# Exploring an antibody interface with a hydrogenase maturation protease

The target is a hydrogenase maturation protease from a Chloroflexota bacterium.

Target sequence: MTDRVLVVGVGNDLLGDDGFGIVALRRLAARGVPAGVELLETGIAGVALAQELVAGYDAVIVLDAADSGSPPGTLKLLTVDVPDPARLGADERRALMSDMHRAVPSLALVLARALNALPPRVFILGCQPGSTDLGMGLSQPVALAVEAAVERVLEMIHVQGRAEAHPRALVETRA

Starting antibody Fv, numbered sequentially along each chain: VH: QVQLTESGPGLVAPSQSLSITCTVSGFSLRSSVVHWVRQPPGKGLEWLVVIYFQGGADYNSALKSRLSISKDNSKSQVFLKMNSLQTDDTAMYYCARFGYDDYWGQGTTLTVSS VL: DIELTQSPATLSVTPGDSVSLSCRASQSISKVLHWYQQKSHESPRLLIKYASILDSGIPSRFSGSGSGTDFTLSINSVETEDFGMYFCQQRYDEHLTFGGGTKLEIK

Predicted complex (target, then binder):
Amino acid sequence: MTDRVLVVGVGNDLLGDDGFGIVALRRLAARGVPAGVELLETGIAGVALAQELVAGYDAVIVLDAADSGSPPGTLKLLTVDVPDPARLGADERRALMSDMHRAVPSLALVLARALNALPPRVFILGCQPGSTDLGMGLSQPVALAVEAAVERVLEMIHVQGRAEAHPRALVETRA
Amino acid sequence: QVQLTESGPGLVAPSQSLSITCTVSGFSLRSSVVHWVRQPPGKGLEWLVVIYFQGGADYNSALKSRLSISKDNSKSQVFLKMNSLQTDDTAMYYCARFGYDDYWGQGTTLTVSS
Amino acid sequence: DIELTQSPATLSVTPGDSVSLSCRASQSISKVLHWYQQKSHESPRLLIKYASILDSGIPSRFSGSGSGTDFTLSINSVETEDFGMYFCQQRYDEHLTFGGGTKLEIK
Repeated sequence: MTDRVLVVGVGNDLLGDDGFGIVALRRLAARGVPAGVELLETGIAGVALAQELVAGYDAVIVLDAADSGSPPGTLKLLTVDVPDPARLGADERRALMSDMHRAVPSLALVLARALNALPPRVFILGCQPGSTDLGMGLSQPVALAVEAAVERVLEMIHVQGRAEAHPRALVETRA
Repeated sequence: QVQLTESGPGLVAPSQSLSITCTVSGFSLRSSVVHWVRQPPGKGLEWLVVIYFQGGADYNSALKSRLSISKDNSKSQVFLKMNSLQTDDTAMYYCARFGYDDYWGQGTTLTVSS
Repeated sequence: DIELTQSPATLSVTPGDSVSLSCRASQSISKVLHWYQQKSHESPRLLIKYASILDSGIPSRFSGSGSGTDFTLSINSVETEDFGMYFCQQRYDEHLTFGGGTKLEIK
């Protein structure tokens, strides 16, 4: 059985480096992806991601600008353990319910789990933004990181026909 | 099965506008991109434009002042418009999905003639 | 935009000959170079993707090589059905471009 992989570009290309995921996804689309890989551009609407996951995927790779305290343009690959919504505390459930209109990858993934649509493998490839002020275009460090991000995604997709974290990546697991 | 089909006016006078439609099936415009490529008679292939998932686009730099593209994801249709037509815009116009596998339409001929 | 320069413009050969067609990019495009065949009055047909991978259903007499700026399409023992136009295409950046083409014709 060939894996079905979703690659999602998240962000807002009108807010500087918050466009990282959008630009990276468009660059990946230009390169072309193998059969079994679907691409989704979703701005800030986390519901769109959760709705697409209902179609059934073996893995999802999310491309997003993420503040990790690193220098701008730093890429980090995270494997994510998405919490069961039934085990969230009252404050966490309240945050999920009040923030469903925001483009927050974690909350969209929790919603997907609540819908029994979460793939067994969830990755976030995050790029440290330099500026997210209003404006089009990526800062130079983030623009350079787009090429590295596309190469990383292609490596993940092509390894043994599965999306896997590569040993060279910094892999962090969220609790 | 993935299919793309172009439809357009065939013959248009100079200085008028081209409007052609690509109708797709077998895939979602929400999750795929569509390109337009043209080929003048006896000449090479010229990429024109790509429309992305949410309607953003990148245009051939030489033609961008005359091109616009839009789509309707729910109708599976992509719309190409070119203004200020000249006789050298006479060509076969293709829509295509470029990926690991290629899917091309059969093309539609535009003739720009007085 | 990334320019692709194909050479020669025309290649006249006898069936059975082996030939090579060149495509040169104005900057490095890694291996993100595709080759197409086009016969008269037909849509282009993808032959080679990513410089060297044969598309499904393409005969093994076709092969591709190269990386960076210099790429080659080779046809081992040309058959009569191979005559036509050959184009290279880069997909390295968002502004896709094609080479000007090489015409393969019977001598």

All structures and effects described here come from computer prediction, not measurement, and real binding may differ.

## VL Tyr50 to Glu

What happens when an acid replaces VL Tyr50, a CDR-L2 residue that hydrogen bonds to the backbone of target Arg31 and Gly32?

The modelled interface improves, and this design becomes the current lead. Glu50 forms a salt bridge with target Arg31. That charge pairing apparently outweighs the loss of the tyrosine's bonds and of a backbone hydrogen bond from VL Tyr92 to the same arginine.

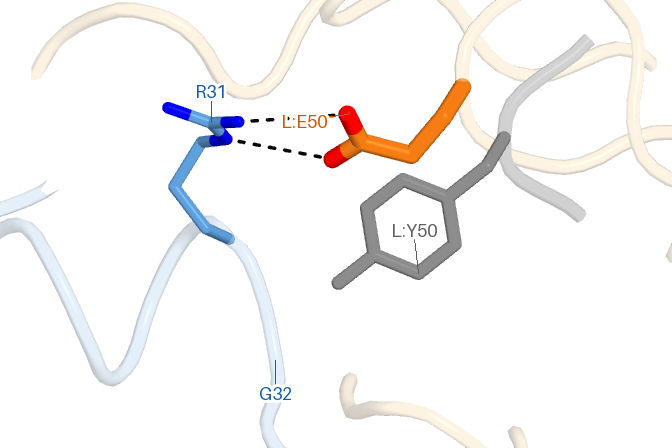
VL Tyr50 to Glu beside target Arg31 and Gly32, with the old side chain gray, the new one orange and the target blue. Here and below, any dashes link polar atoms that lie close in one sampled model; the text counts only contacts that most of the models share.

## VH Tyr52 to Lys and VH Tyr100 to Ala

VH Tyr52 in CDR-H2 rests against target Arg26, and VH Tyr100 in CDR-H3 covers target Val33 and Pro34. How do lysine and alanine fare in their places?

The pair is predicted to impair binding severely, leaving no reliable placement for the antibody. Lysine may repel the arginine, and alanine offers little hydrophobic surface, but either replacement could be responsible.

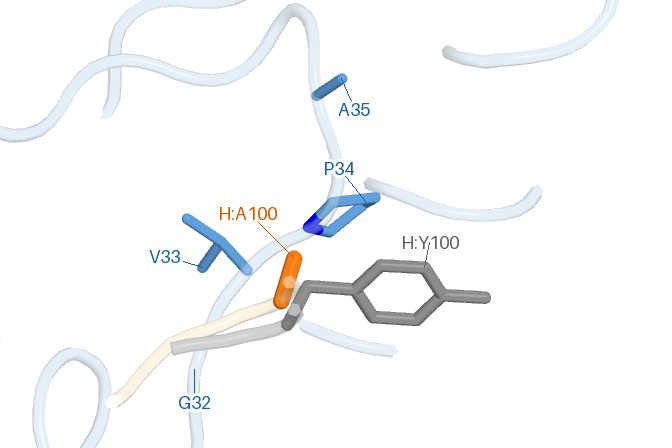
VH Tyr100 to Ala, overlaid on the lead's pose, with target Gly32, Val33, Pro34 and Ala35.

## VH Tyr52 to Gln

Can neutral glutamine take over the contact between VH Tyr52 and target Arg26?

By the model, this variant is far less likely to bind, and its position on the target is uncertain. A flat ring can lie against an arginine, and a flexible amide is probably a poor substitute.

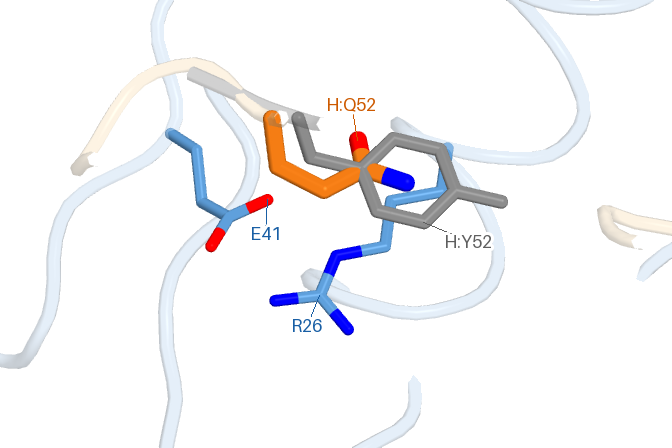
VH Tyr52 to Gln with target Arg26 and Glu41.

## VH Tyr52 to Phe

And if VH Tyr52 becomes phenylalanine, keeping its ring beside target Arg26 but dropping the hydroxyl?

The design ranks higher and takes over as the current lead. Phe52 maintains the contact, while VL Glu94 gains packing against target Arg26 and Arg27. The ring seems to be what counts, and losing the hydroxyl may let its neighbours settle closer.

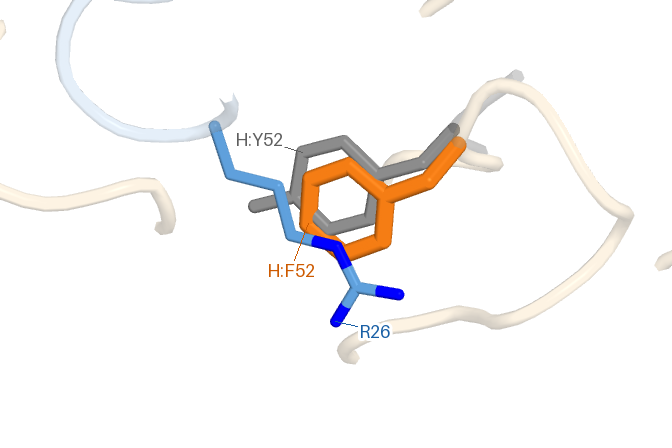
VH Tyr52 to Phe with target Arg26.

## VH Arg30 to Lys, VH Phe53 to Gln and VL Tyr92 to Glu

VH Arg30 only grazes target Leu39, VH Phe53 sits against target Leu25, Leu39 and Glu41, and VL Tyr92 leans on target Glu147. What follows when they become lysine, glutamine and glutamate, respectively?

The modelled interface deteriorates sharply, with no dependable arrangement of the complex. Gln53 would bring a polar group to two leucines, and Glu92 would face another acid. Both are plausible causes, though the trial separates none of the three.

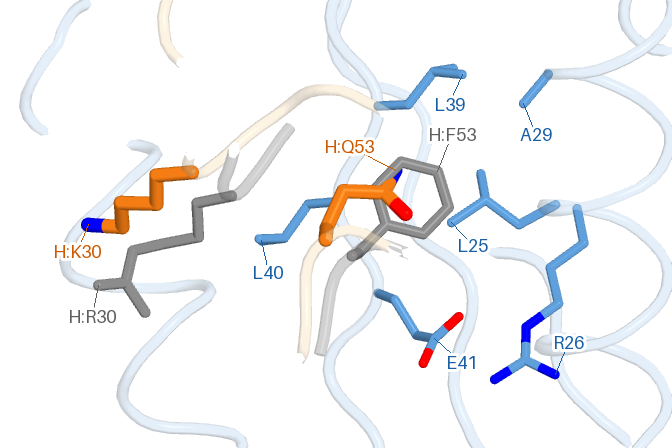
VH Phe53 to Gln and VH Arg30 to Lys, overlaid on the lead's pose, with target Leu25, Arg26, Ala29, Leu39, Leu40 and Glu41.

## VH Val33 to Ala, VH Phe52 to Trp and VL Glu50 to Tyr

VH Val33 touches target Ala29, VH Phe52 meets target Arg26, and VL Glu50 pairs with target Arg31. How does the interface respond to a smaller alanine, a larger tryptophan and the original tyrosine at these sites?

The combination is predicted to be very harmful, and the model cannot place it with confidence. Tryptophan may be too bulky, or alanine may leave a gap. The starting design docks with Tyr50, so that replacement is a less likely sole cause.

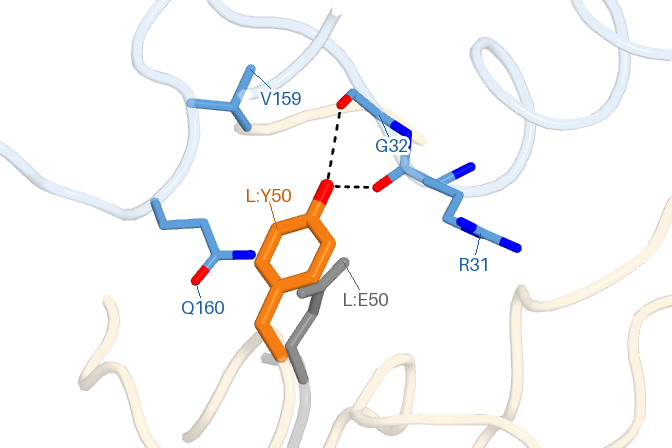
VL Glu50 to Tyr with target Arg31, Gly32, Val159 and Gln160.

## VH Tyr100 to Phe and VL Arg91 to Asp

VH Tyr100 lies over target Gly32, Val33 and Pro34, while VL Arg91 in CDR-L3 contacts target Ala30. What comes of phenylalanine at the first site and aspartate at the second?

This design ranks far lower and has no well-defined binding position. Reversing the charge and shortening the side chain at VL 91 is the more drastic change, but this trial alone cannot assign blame.

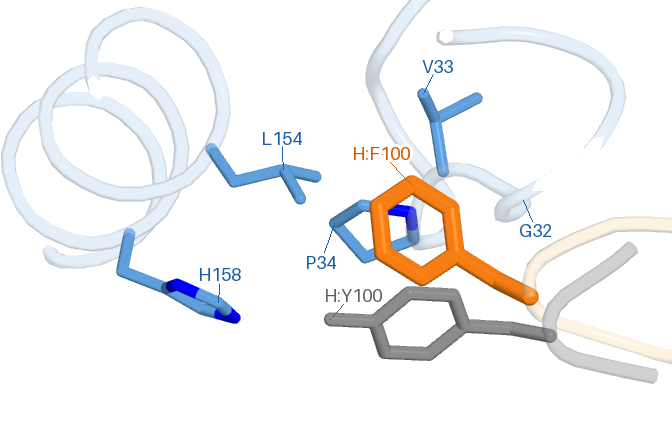
VH Tyr100 to Phe, overlaid on the lead's pose, with target Gly32, Val33, Pro34, Leu154 and His158.

## VH Gln54 to Arg and VL Val32 to Ala

VH Gln54 lies against target Glu41 and hydrogen bonds to its backbone, and VL Val32 in CDR-L1 touches target Arg31. What do arginine and alanine do here?

Together they are predicted to improve binding, and both enter the current lead. Arg54 forms a salt bridge with target Glu41 and also reaches Thr42. Ala32 still touches target Arg31, and VL Arg91 gains a hydrogen bond to the backbone of target Ala30. A long, positive side chain seems well suited to this acidic strand, although the alanine may contribute too.

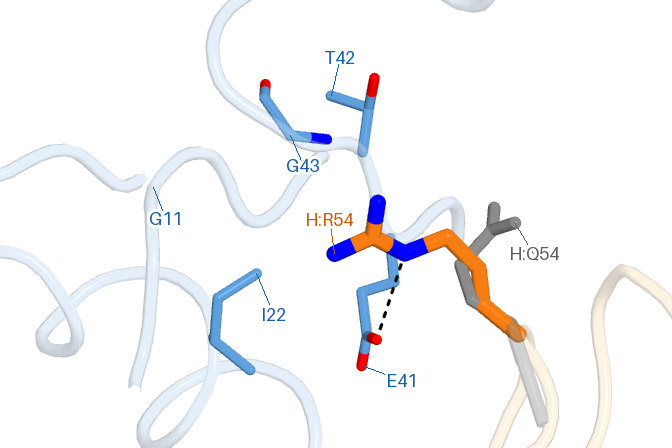
VH Gln54 to Arg with target Gly11, Ile22, Glu41, Thr42 and Gly43.

## VH Arg54 to Gly

What if glycine replaces VH Arg54, which contacts target Glu41 and Thr42?

The replacement is predicted to be harmful, so the arginine stays. Gly54 makes no consistent contact with the target. Because nothing else is replaced, this supports a real role for the arginine in the model, though glycine might also loosen the loop.

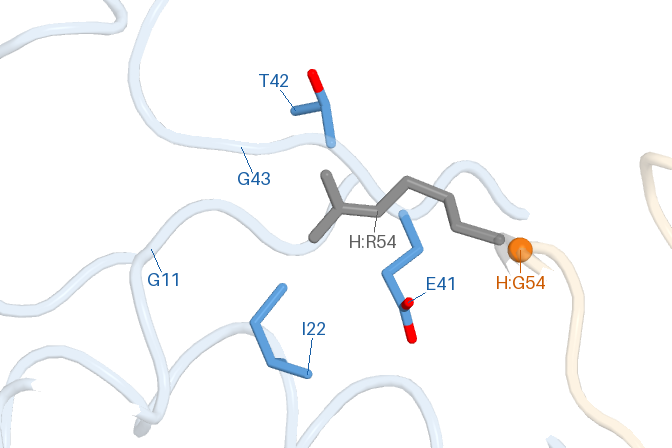
VH Arg54 to Gly with target Gly11, Ile22, Glu41, Thr42 and Gly43.

## VH Val33 to Asp and VH Arg54 to Lys

In the current lead, VH Val33 has no stable target contact, and VH Arg54 pairs with target Glu41. How do aspartate and lysine compare with them?

The model finds this variant much less likely to bind and gives it no trustworthy placement. Lysine keeps the positive charge, and even glycine at that site did less damage. Suspicion therefore falls on Asp33, whose charge may be costly to bury, but neither replacement is tested alone.

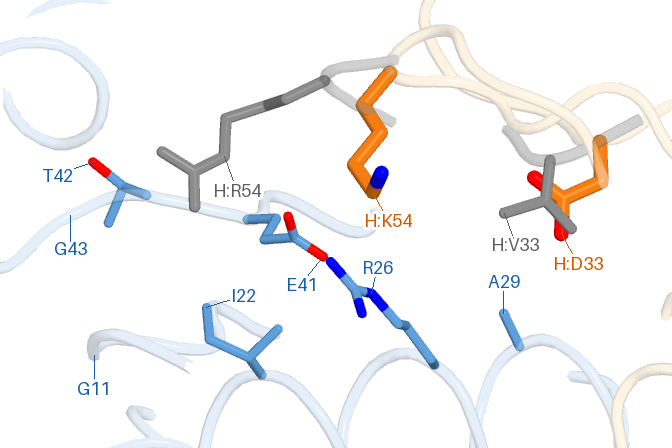
VH Arg54 to Lys and VH Val33 to Asp with target Gly11, Ile22, Arg26, Ala29, Glu41, Thr42 and Gly43.

## VH Ser31 to Thr, VH Gly99 to Asn and VL Glu50 to Tyr

VH Ser31 brushes target Glu38 and Leu39, VH Gly99 just reaches target Ala29 and Gly32, and VL Glu50 holds its salt bridge with target Arg31. What changes with threonine, asparagine and tyrosine, respectively?

The modelled interface improves, and all three carry forward into the current lead. Thr31 hydrogen bonds to target Glu38 and rests on Leu39. Asn99 fits against target Gly32 and Val33, bonding to the latter's backbone.

VL Tyr50 and Tyr92 both pack against target Arg31 and form hydrogen bonds with it involving backbone atoms. VH Val33 regains its contact with target Ala29, while VL Ala32 loses its contact with target Arg31 and VL Arg91 its bond to Ala30.

Turning two glancing contacts into hydrogen bonds plausibly explains the gain, though the credit is shared. Since Glu50 earlier outranked tyrosine, the better choice there may depend on its surroundings.

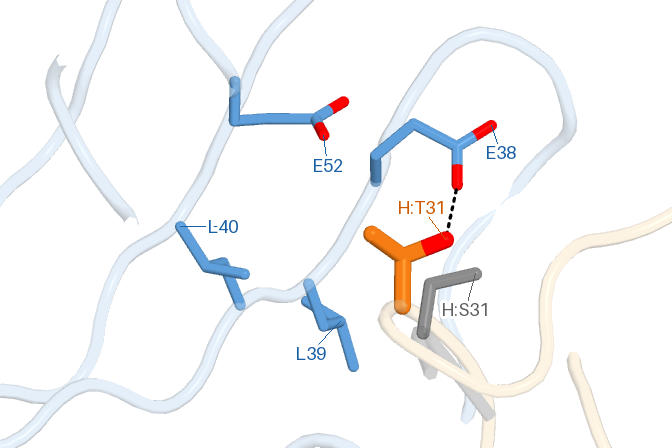
VH Ser31 to Thr with target Glu38, Leu39, Leu40 and Glu52.

## VH Phe53 to Met

How does methionine compare with VH Phe53 against target Leu25, Leu39 and Glu41?

It is predicted to be harmless but no better, and the current lead keeps phenylalanine. Met53 touches the same residues, suggesting that hydrophobic bulk matters more than a ring. VH Thr31 adds packing with target Glu38 and a backbone bond with Leu39, while VH Arg54 trades its salt bridge to target Glu41 for a backbone hydrogen bond.

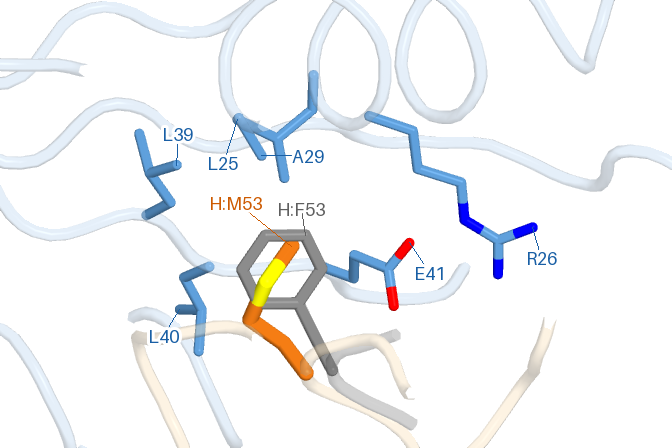
VH Phe53 to Met with target Leu25, Arg26, Ala29, Leu39, Leu40 and Glu41.

## VL Ser30 to Lys

VL Ser30 in CDR-L1 makes no lasting contact with the target. What does a lysine do there?

The ranking hardly moves, and serine stays. Lys30 does form a salt bridge with target Glu151, but a pair at the edge of an interface may gain little over contact with water.

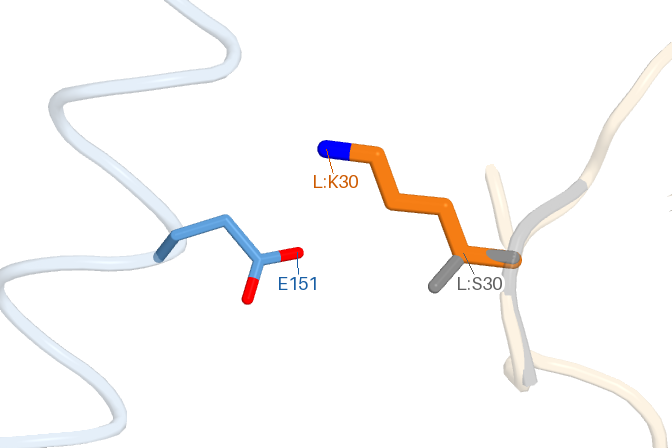
VL Ser30 to Lys with target Glu151.

## VH Ser32 to Asn

Does it matter if VH Ser32, a CDR-H1 residue without a regular target partner, becomes asparagine?

Predicted binding is essentially unchanged, so the replacement is not kept. Asn32 only skims target Glu38, probably too lightly to count.

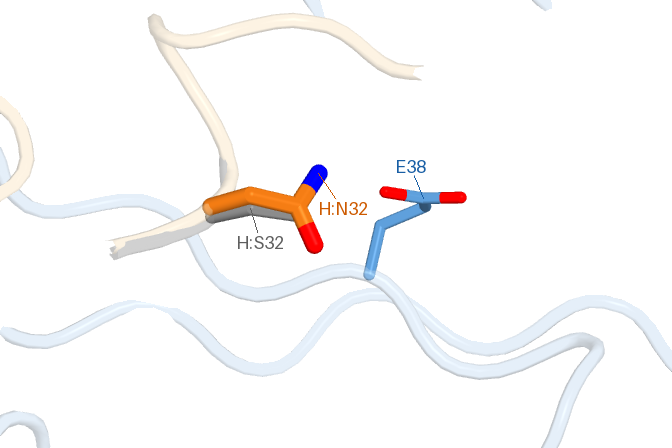
VH Ser32 to Asn with target Glu38.

## VH Phe53 to Met and VL Asp93 to Glu

VH Phe53 covers target Leu25, Leu39 and Glu41, and VL Asp93 lies against target Arg27. What happens with methionine at the first and a longer acid at the second?

The design ranks about level with the current lead, which is retained. Both new residues keep their partners, and VH Thr31 and Arg54 shift as they did with Met53 alone. The extra length of Glu93 appears to add nothing.

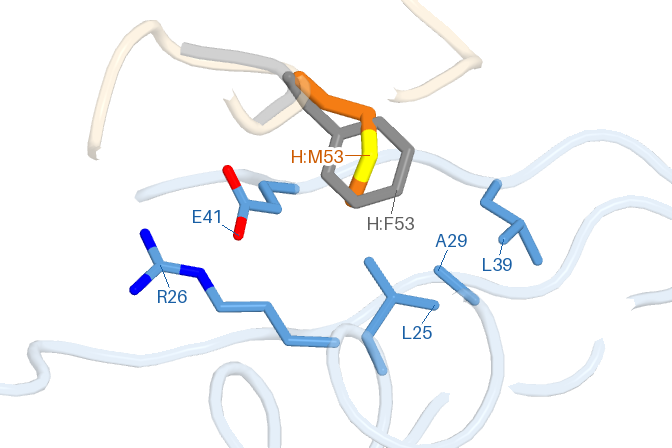
VH Phe53 to Met with target Leu25, Arg26, Ala29, Leu39 and Glu41.

## VH Tyr100 to Phe

What is the effect of phenylalanine alone in place of VH Tyr100, which rests on target Val33 and Pro34?

The replacement is predicted to be neutral, and tyrosine stays. Phe100 preserves both contacts and makes a backbone-to-backbone hydrogen bond with target Val33. The hydroxyl seems dispensable, which points to VL Asp91 as the trouble in the earlier pairing, although that trial used a different lead.

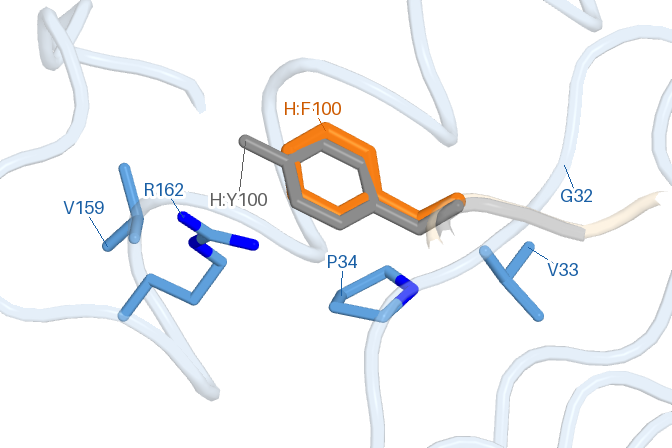
VH Tyr100 to Phe with target Gly32, Val33, Pro34, Val159 and Arg162.

## The resulting design

The best design overall carries VH Thr31, Phe52, Arg54 and Asn99 plus VL Ala32, with VL Tyr50 restored. It ranks far higher than the start, and its interface is predicted with confidence.

Final sequence: VH: QVQLTESGPGLVAPSQSLSITCTVSGFSLRTSVVHWVRQPPGKGLEWLVVIFFRGGADYNSALKSRLSISKDNSKSQVFLKMNSLQTDDTAMYYCARFNYDDYWGQGTTLTVSS VL: DIELTQSPATLSVTPGDSVSLSCRASQSISKALHWYQQKSHESPRLLIKYASILDSGIPSRFSGSGSGTDFTLSINSVETEDFGMYFCQQRYDEHLTFGGGTKLEIK

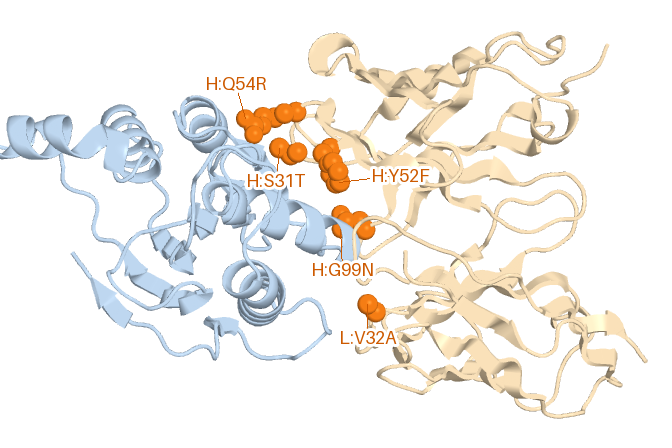
The whole final complex, with the target pale blue, the antibody pale orange and side chains that differ from the start as orange spheres.

## What this target wants from a binder

Along the target's helix, the predictions favor an aromatic ring at VH 52 against Arg26, with phenylalanine ahead of tyrosine, and valine at VH 33 beside Ala29. Acids at VL 93 and 94 meet target Arg27, while VL Tyr50 and Tyr92 hold target Arg31. Glutamate also serves at VL 50 in earlier leads.

At the target's strand, they favor phenylalanine or methionine at VH 53 over Leu25 and Leu39, arginine at VH 54 for Glu41, and threonine at VH 31 for Glu38. The target loop from Gly32 to Pro34 is matched by a backbone-bonding asparagine at VH 99 and either aromatic ring tested at VH 100.

The clearest things to avoid, by the model, are glutamine at VH 52 and glycine at VH 54. Acids at VH 33, VL 91 and VL 92, lysine or tryptophan at VH 52, glutamine at VH 53 and alanine at VH 33 or 100 are also suspect, though each is seen only in combination. Extra contacts from VL 30 or VH 32 bring no predicted benefit.